Client: What chemical problem does this site on the HPr-family phosphocarrier from Eubacteriales pose?

Consultant: It presents greasy methionine and isoleucine side chains beside asparagines, a serine and backbone polar groups. A binder has to cover the former without stripping water from the latter and leaving them unpaired.

Client: The target is: MKEEVNGMSKKEIIVSNVSEEHNNPIAELVQVACRFDSEIILESDNRRINAKSIMGIMAFNPSKGMTVNIEANGEDEQEALVAMEKFLVCE

The starting minibinder, 92 residues long, is: SNPVEAEVEGILREARPIILKIAAVVHREFGIPKQIVIPFAEYAMEIVLKPRLFLLRKFKREAEEEGSPELIELLQEIIKVGKKVGKAQGEQ

Consultant: All the structures and binding outcomes here are computational estimates, and none has been measured. Each round mutates the baseline, meaning the best binder so far.

Client: Would Pro17Lys/Phe40Met/Pro69Lys hurt how this binder sticks to the target?

Consultant: No, likely no real effect is the prediction, so the starting design remains the baseline. Binder positions 17 and 69 have no lasting contact with the target. In helix 2, Met40 covers target Ala27, Ile54 and Met58 as Phe40 does, suggesting that a long, flexible hydrophobe can replace the ring. Binder Phe59 does lose touch with target Ile54.

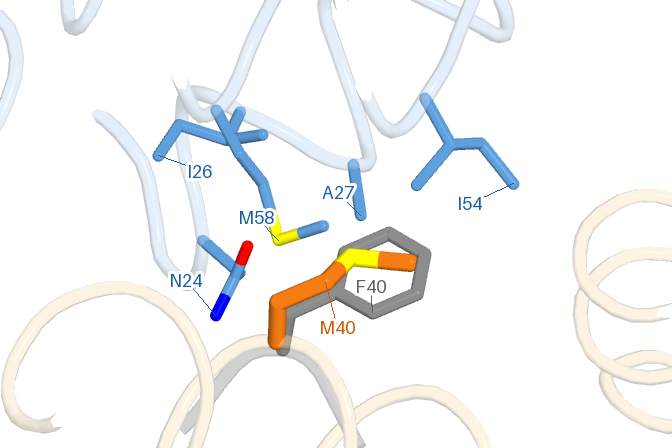
Phe40Met, with the old side chain gray, the new one orange, and target Ala27, Ile54 and Met58 among the residues in blue. These views use one predicted model apiece and draw its polar contacts as dashes; the text counts only contacts that most of the models share.

Client: Would Phe40Leu/Lys58Leu/Glu62Tyr be a step backward?

Consultant: Yes, predicted binding worsens. In the baseline's helix 3, Lys58 hydrogen-bonds to the backbone of target Lys52, while Glu62 bonds to target Ser53 and the backbone of Ile54 and Met55. Leucine has no amine and tyrosine no carboxylate, which may explain the loss. The variant has no reliable placement, so its new contacts are unknown.

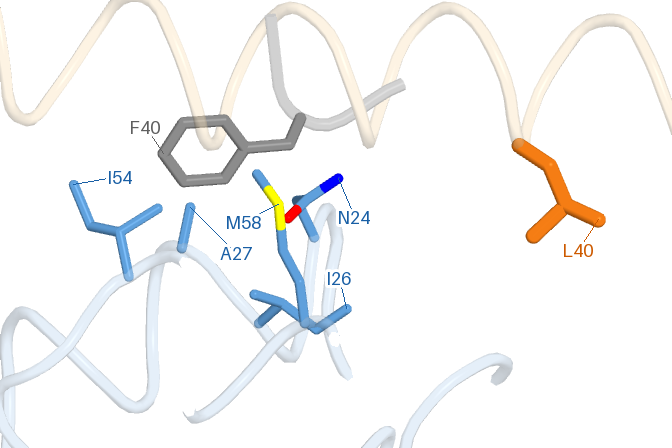
Phe40Leu overlaid on the baseline pose, near target Ala27, Ile54 and Met58.

Client: Choose one label for Ile32Phe/Phe54Tyr/Glu62Tyr: beneficial, detrimental or neutral.

Consultant: Detrimental, as modelled. The binder's loop residue Ile32 normally nestles against target Met55, Met58 and Ala59, and its Phe54 against target Cys34. A ring at 32 might crowd the methionines, but Glu62 is also gone, and without a dependable pose the causes stay tangled.

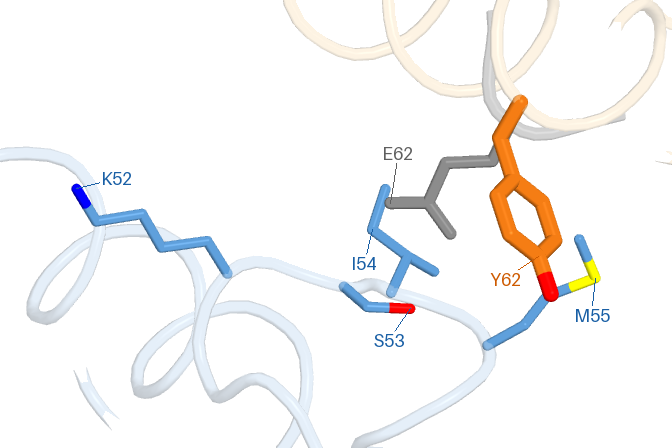
Glu62Tyr overlaid on the baseline pose, beside target Ser53, Ile54 and Met55.

Client: Does Pro39Ile/Lys58Asn/Ala63Ser lose or gain affinity relative to the baseline?

Consultant: It loses predicted affinity, and its position is uncertain. Binder Pro39 and Ala63 only graze target Asn24 and Met55, respectively. Binder Lys58, however, lies along target Val30, Cys34 and Ile54. Lysine offers a hydrocarbon stem as well as a polar tip, and asparagine is probably too short to do both jobs.

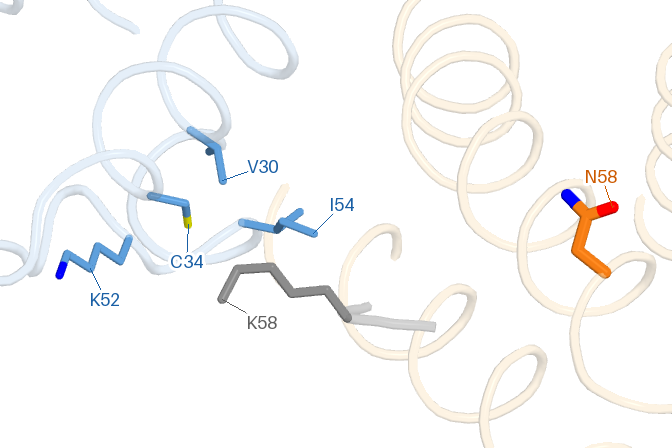
Lys58Asn overlaid on the baseline pose, with target Val30, Cys34, Lys52 and Ile54.

Client: Does Ile47Gln/Leu55Thr/Glu62Ile push affinity up or down?

Consultant: Down, by prediction, with no convincing complex. In the baseline, Leu55 rests on target Gln31, which the binder's Ile47 just brushes. Threonine offers less surface there, and isoleucine at 62 cannot accept glutamate's hydrogen bonds, potentially leaving the target backbone unpaired.

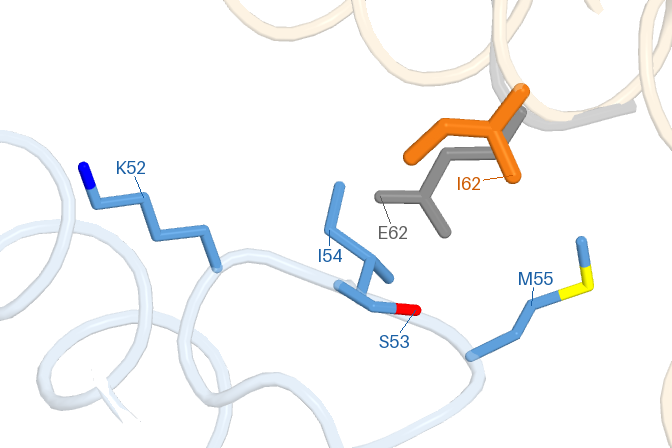
Glu62Ile overlaid on the baseline pose, beside target Ser53, Ile54 and Met55.

Client: Would Ile36Glu/Phe40Val/Leu55Ala weaken the binder's hold?

Consultant: Yes, it's predicted to hurt. Binder Ile36 ordinarily lies against target Met58 and Asn61, so glutamate would bring charge next to a greasy side chain. Valine at 40 and alanine at 55 also remove packing surface. Either effect could contribute, though no trustworthy pose shows it.

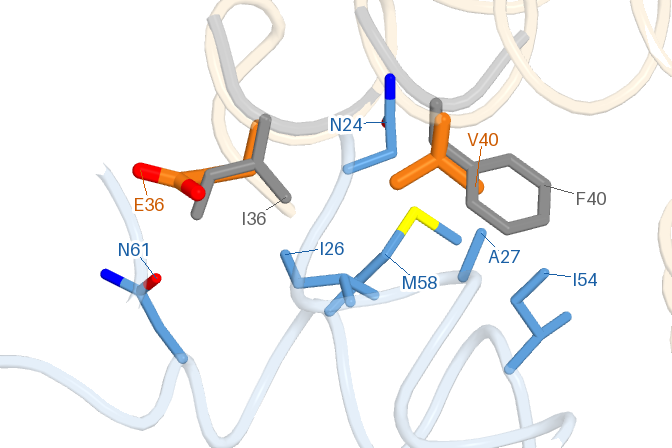
Phe40Val and Ile36Glu, with target Ala27, Ile54, Met58 and Asn61.

Client: Would Ile36Val/Phe40Ile/Phe54Ile set the binder back?

Consultant: Yes, computed binding worsens, and the docking is unresolved. All the replacements are hydrophobic, but they are smaller and branch close to the backbone. I infer that greasiness alone is insufficient, and that reaching target Met58, Ile54 and Cys34 takes suitable length and shape.

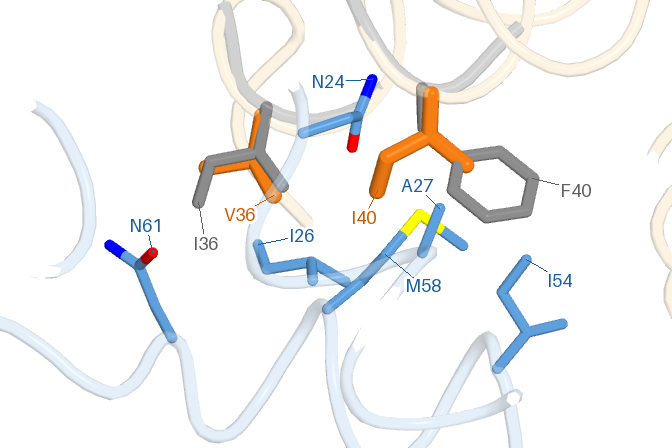
Phe40Ile and Ile36Val, with target Ala27, Ile54, Met58 and Asn61.

Client: Is Phe30Tyr/Phe40Leu/Tyr43Leu beneficial, detrimental or neutral?

Consultant: Detrimental in the prediction, with no settled pose. The baseline's Phe30, in helix 1, touches target Met55, and its Tyr43 spreads over target Asn23, Asn24 and Ala27. Removing both rings from helix 2 plausibly thins that face, while a hydroxyl at 30 could be costly to bury.

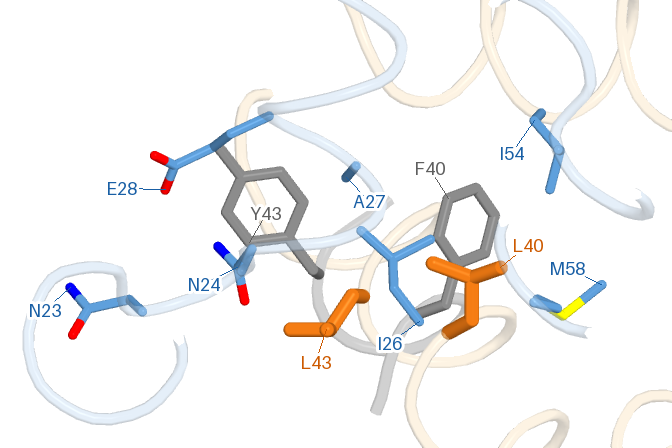
Phe40Leu and Tyr43Leu, with target Asn23, Asn24, Ala27, Ile54 and Met58.

Client: Does Phe30Leu/Ile36Val/Lys58Gly gain or lose affinity?

Consultant: It is expected to lose affinity, and cannot be placed reliably. Binder positions 30 and 36 shrink where they meet target Met55 and Met58. Glycine removes the whole Lys58 side chain and, being so flexible, may also loosen helix 3.

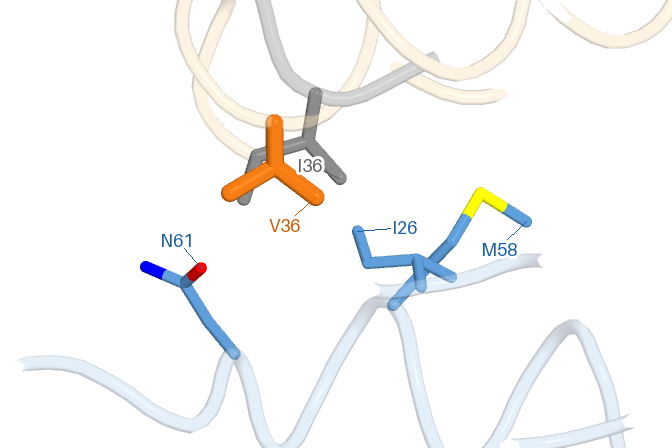
Ile36Val, with target Ile26, Met58 and Asn61.

Client: Which way does Ile32Tyr/Leu55Gln/Glu62Gln move affinity?

Consultant: Down, as computed, leaving the new contacts unclear. Glutamine keeps the shape of binder Glu62 but lacks its charge, so it may pair less strongly with the target's backbone NH groups. Added polarity at binder packing positions 32 and 55 could matter just as much.

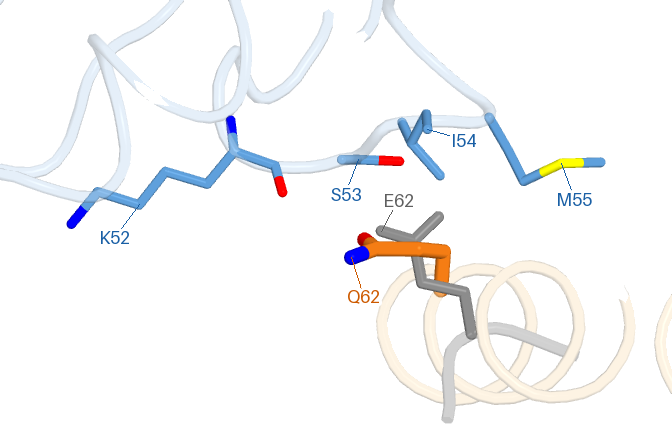
Glu62Gln, with target Lys52, Ser53, Ile54 and Met55.

Client: Would Ala24Pro/Pro69Lys/Gln89Asn hurt binding?

Consultant: No, it's actually predicted to help greatly, and this becomes the baseline. These binder positions, in helix 1, helix 4 and a loop, make no persistent target contact before or after, so their contacts don't explain the gain. A subtle adjustment of the fold is possible, but no single mutation can take credit.

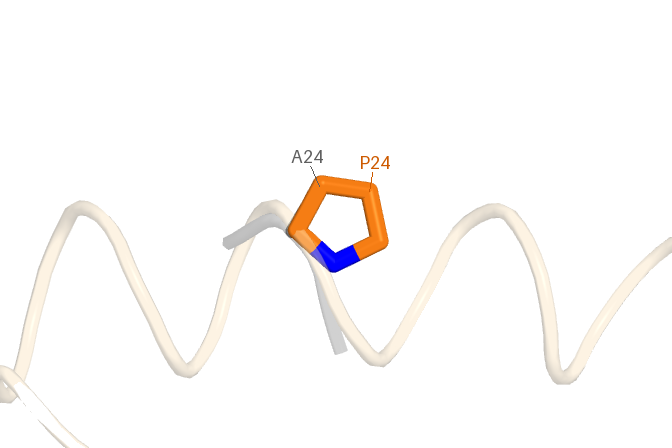
Ala24Pro in the binder, with no target residue near enough to draw.

Client: From that baseline, would Phe30Gly/Phe40Ser/Glu66Lys be a step backward?

Consultant: Yes, modelled binding worsens sharply, and no credible pose emerges. Binder Phe40 now covers target Ile26 as well as Ala27, Ile54 and Met58. Losing that ring and Phe30 probably strips away much of the hydrophobic interface. The charge reversal at binder 66 falls where there is only glancing contact with target Met55.

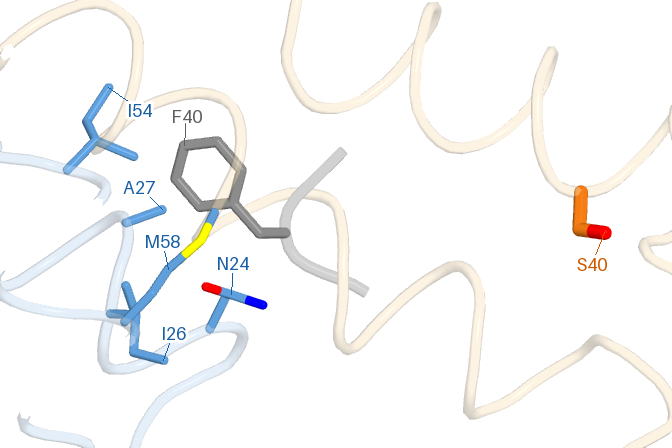
Phe40Ser overlaid on the baseline pose, near target Ile26, Ala27, Ile54 and Met58.

Client: Which label fits Phe30Arg/Ile36Val/Glu62Asp: beneficial, detrimental or neutral?

Consultant: Strongly detrimental, by prediction, with the binder's placement in doubt. Aspartate keeps the charge at 62 but is a carbon shorter, so it may fall short of target Ser53 and the adjoining backbone. Arginine also puts charge by target Met55, and valine trims the contact with target Met58, so this round doesn't isolate length.

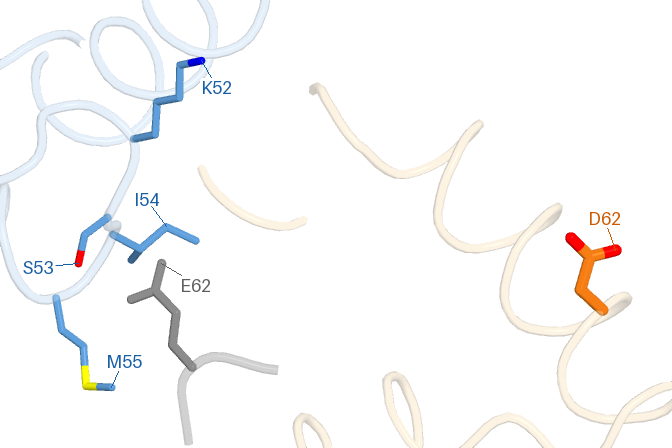
Glu62Asp overlaid on the baseline pose, beside target Ser53, Ile54 and Met55.

Client: Does Ile36Met/Phe54Val/Ala63Leu lose or gain affinity against the baseline?

Consultant: It loses a great deal of predicted affinity. Valine removes the ring resting on target Cys34, methionine changes the shape facing target Met58 and Asn61, and leucine adds bulk near target Met55. A gap or a clash is conceivable, but the complex is too uncertain to tell.

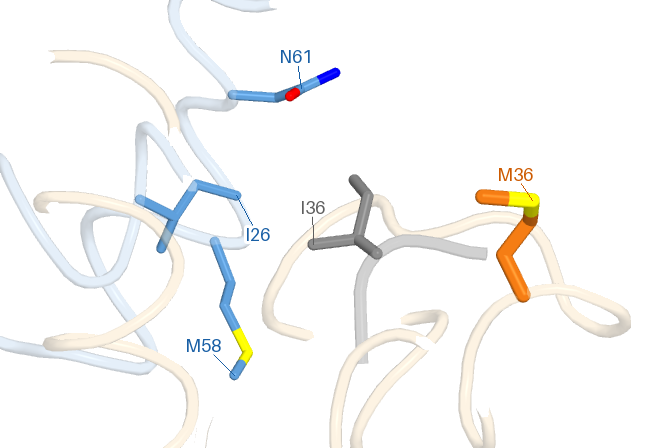
Ile36Met overlaid on the baseline pose, near target Ile26, Met58 and Asn61.

Client: Does Ile32Trp/Leu55Met/Glu62Leu send affinity up or down?

Consultant: Far down in the model, with no clear bound arrangement. Tryptophan may be too large for Ile32's place among the target methionines, and leucine cannot supply the hydrogen bonds of binder Glu62. The milder swap facing target Gln31 can't be judged separately.

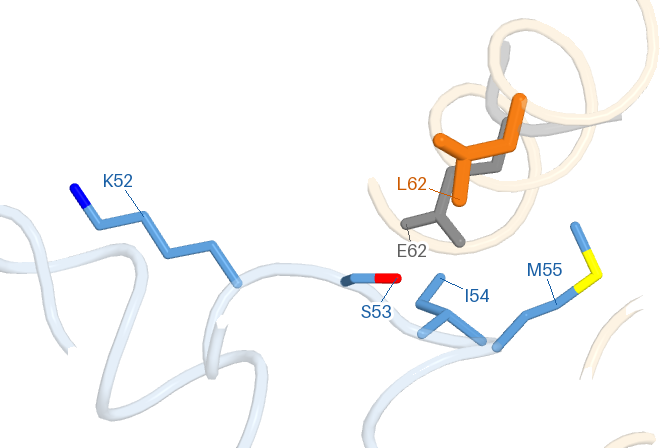
Glu62Leu overlaid on the baseline pose, beside target Ser53, Ile54 and Met55.

Client: Would Pro39Asn/Glu46Asn/Val48Ser hurt how the binder sticks?

Consultant: No, a large gain is predicted, and these mutations join the baseline. Binder position 39 has a backbone hydrogen bond with target Asn24 both before and after, while 46 and 48 have no sustained target contact. The contacts leave the gain unexplained. Replacing a proline might relax helix 2, but that is conjecture.

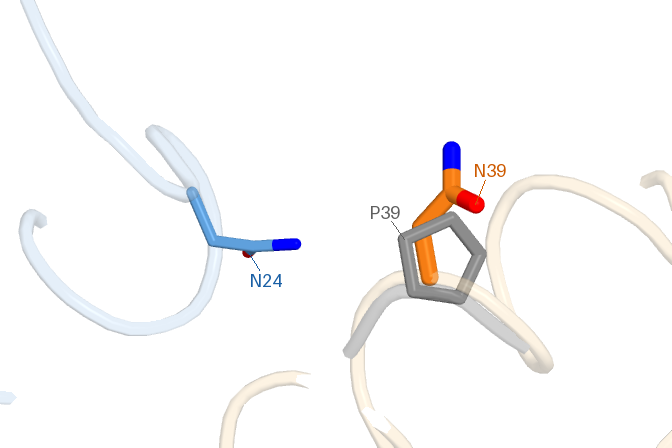
Pro39Asn, with target Asn24.

Client: Would Glu62Arg/Glu66Lys/Leu71Thr be a step backward from there?

Consultant: Yes, computed binding is much worse, with no believable pose. Binder Glu66 and Leu71 merely skim target Met55, so suspicion falls mainly on 62. Arginine would present hydrogen-bond donors to target backbone groups that need an acceptor, although the other mutations may contribute.

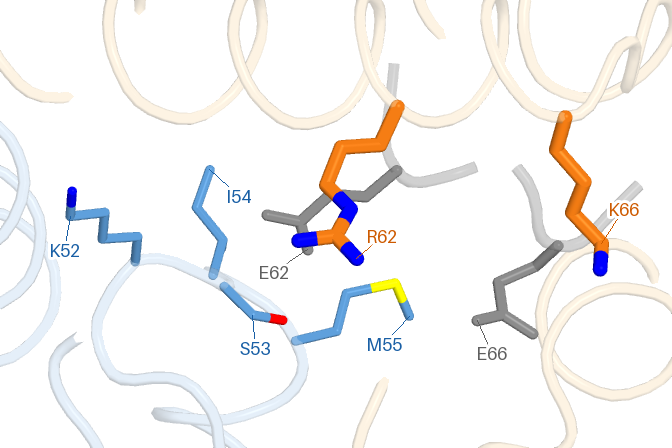
Glu62Arg and Glu66Lys, with target Lys52, Ser53, Ile54 and Met55.

Client: How would you label Asn39Gln/Leu55Met/Lys58Val: beneficial, detrimental or neutral?

Consultant: Heavily detrimental, as predicted. Binder Gln39 keeps the backbone bond with target Asn24, and binder Met55 reaches target Ala27 and Ile54 as well as Gln31. But binder Val58 retains only target Ile54, giving up Val30, Cys34 and the bond to the Lys52 backbone. The extra methionine packing apparently cannot make up for the lysine.

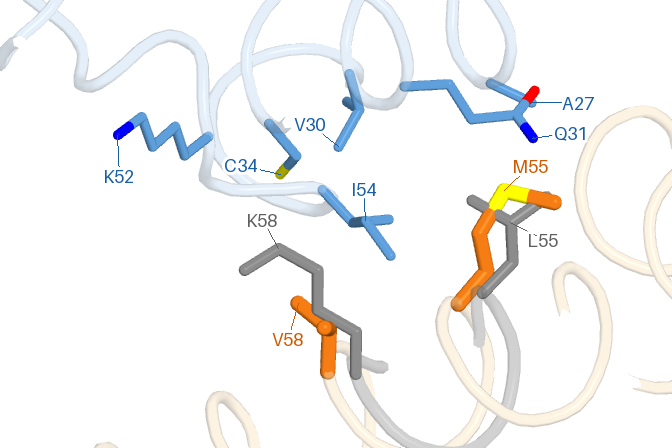
Lys58Val and Leu55Met, with target Ala27, Val30, Gln31, Cys34, Lys52 and Ile54.

Client: Which design is best overall?

Consultant: The one carrying Ala24Pro/Pro69Lys/Gln89Asn and Pro39Asn/Glu46Asn/Val48Ser, which is predicted to bind far better than the start. Its sequence is: SNPVEAEVEGILREARPIILKIAPVVHREFGIPKQIVINFAEYAMNISLKPRLFLLRKFKREAEEEGSKELIELLQEIIKVGKKVGKANGEQ

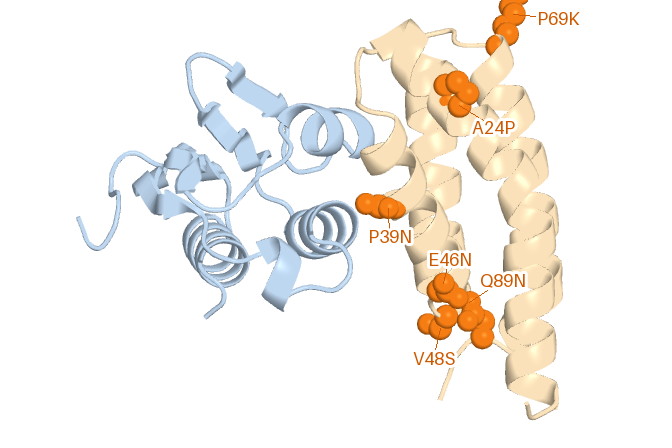
The whole final complex, with the target pale blue, the binder pale orange, and side chains that differ from the start as orange spheres.

Client: What does this target want from a binder?

Consultant: The predictions favor a fitted hydrophobic cover over target Ile54, Met55 and Met58, supplied by binder Phe30, Ile32, Ile36, Phe40 and Phe59, with methionine apparently tolerated at 40. Around it, binder Tyr43 lies over target Asn23, Asn24, Ala27 and Glu28, while binder Phe54 and Leu55 meet target Cys34 and Gln31.

They also favor long polar side chains that reach the target's backbone: glutamate at binder 62 for target Ser53 through Met55, and lysine at binder 58 for target Lys52. Every variant replacing either fares worse, though always alongside other mutations.

The modelled outcomes argue against shrinking or charging the hydrophobic positions, or putting an aromatic ring at 32. The predicted gains come with changes at the rim or away from the interface, leaving those central side chains intact.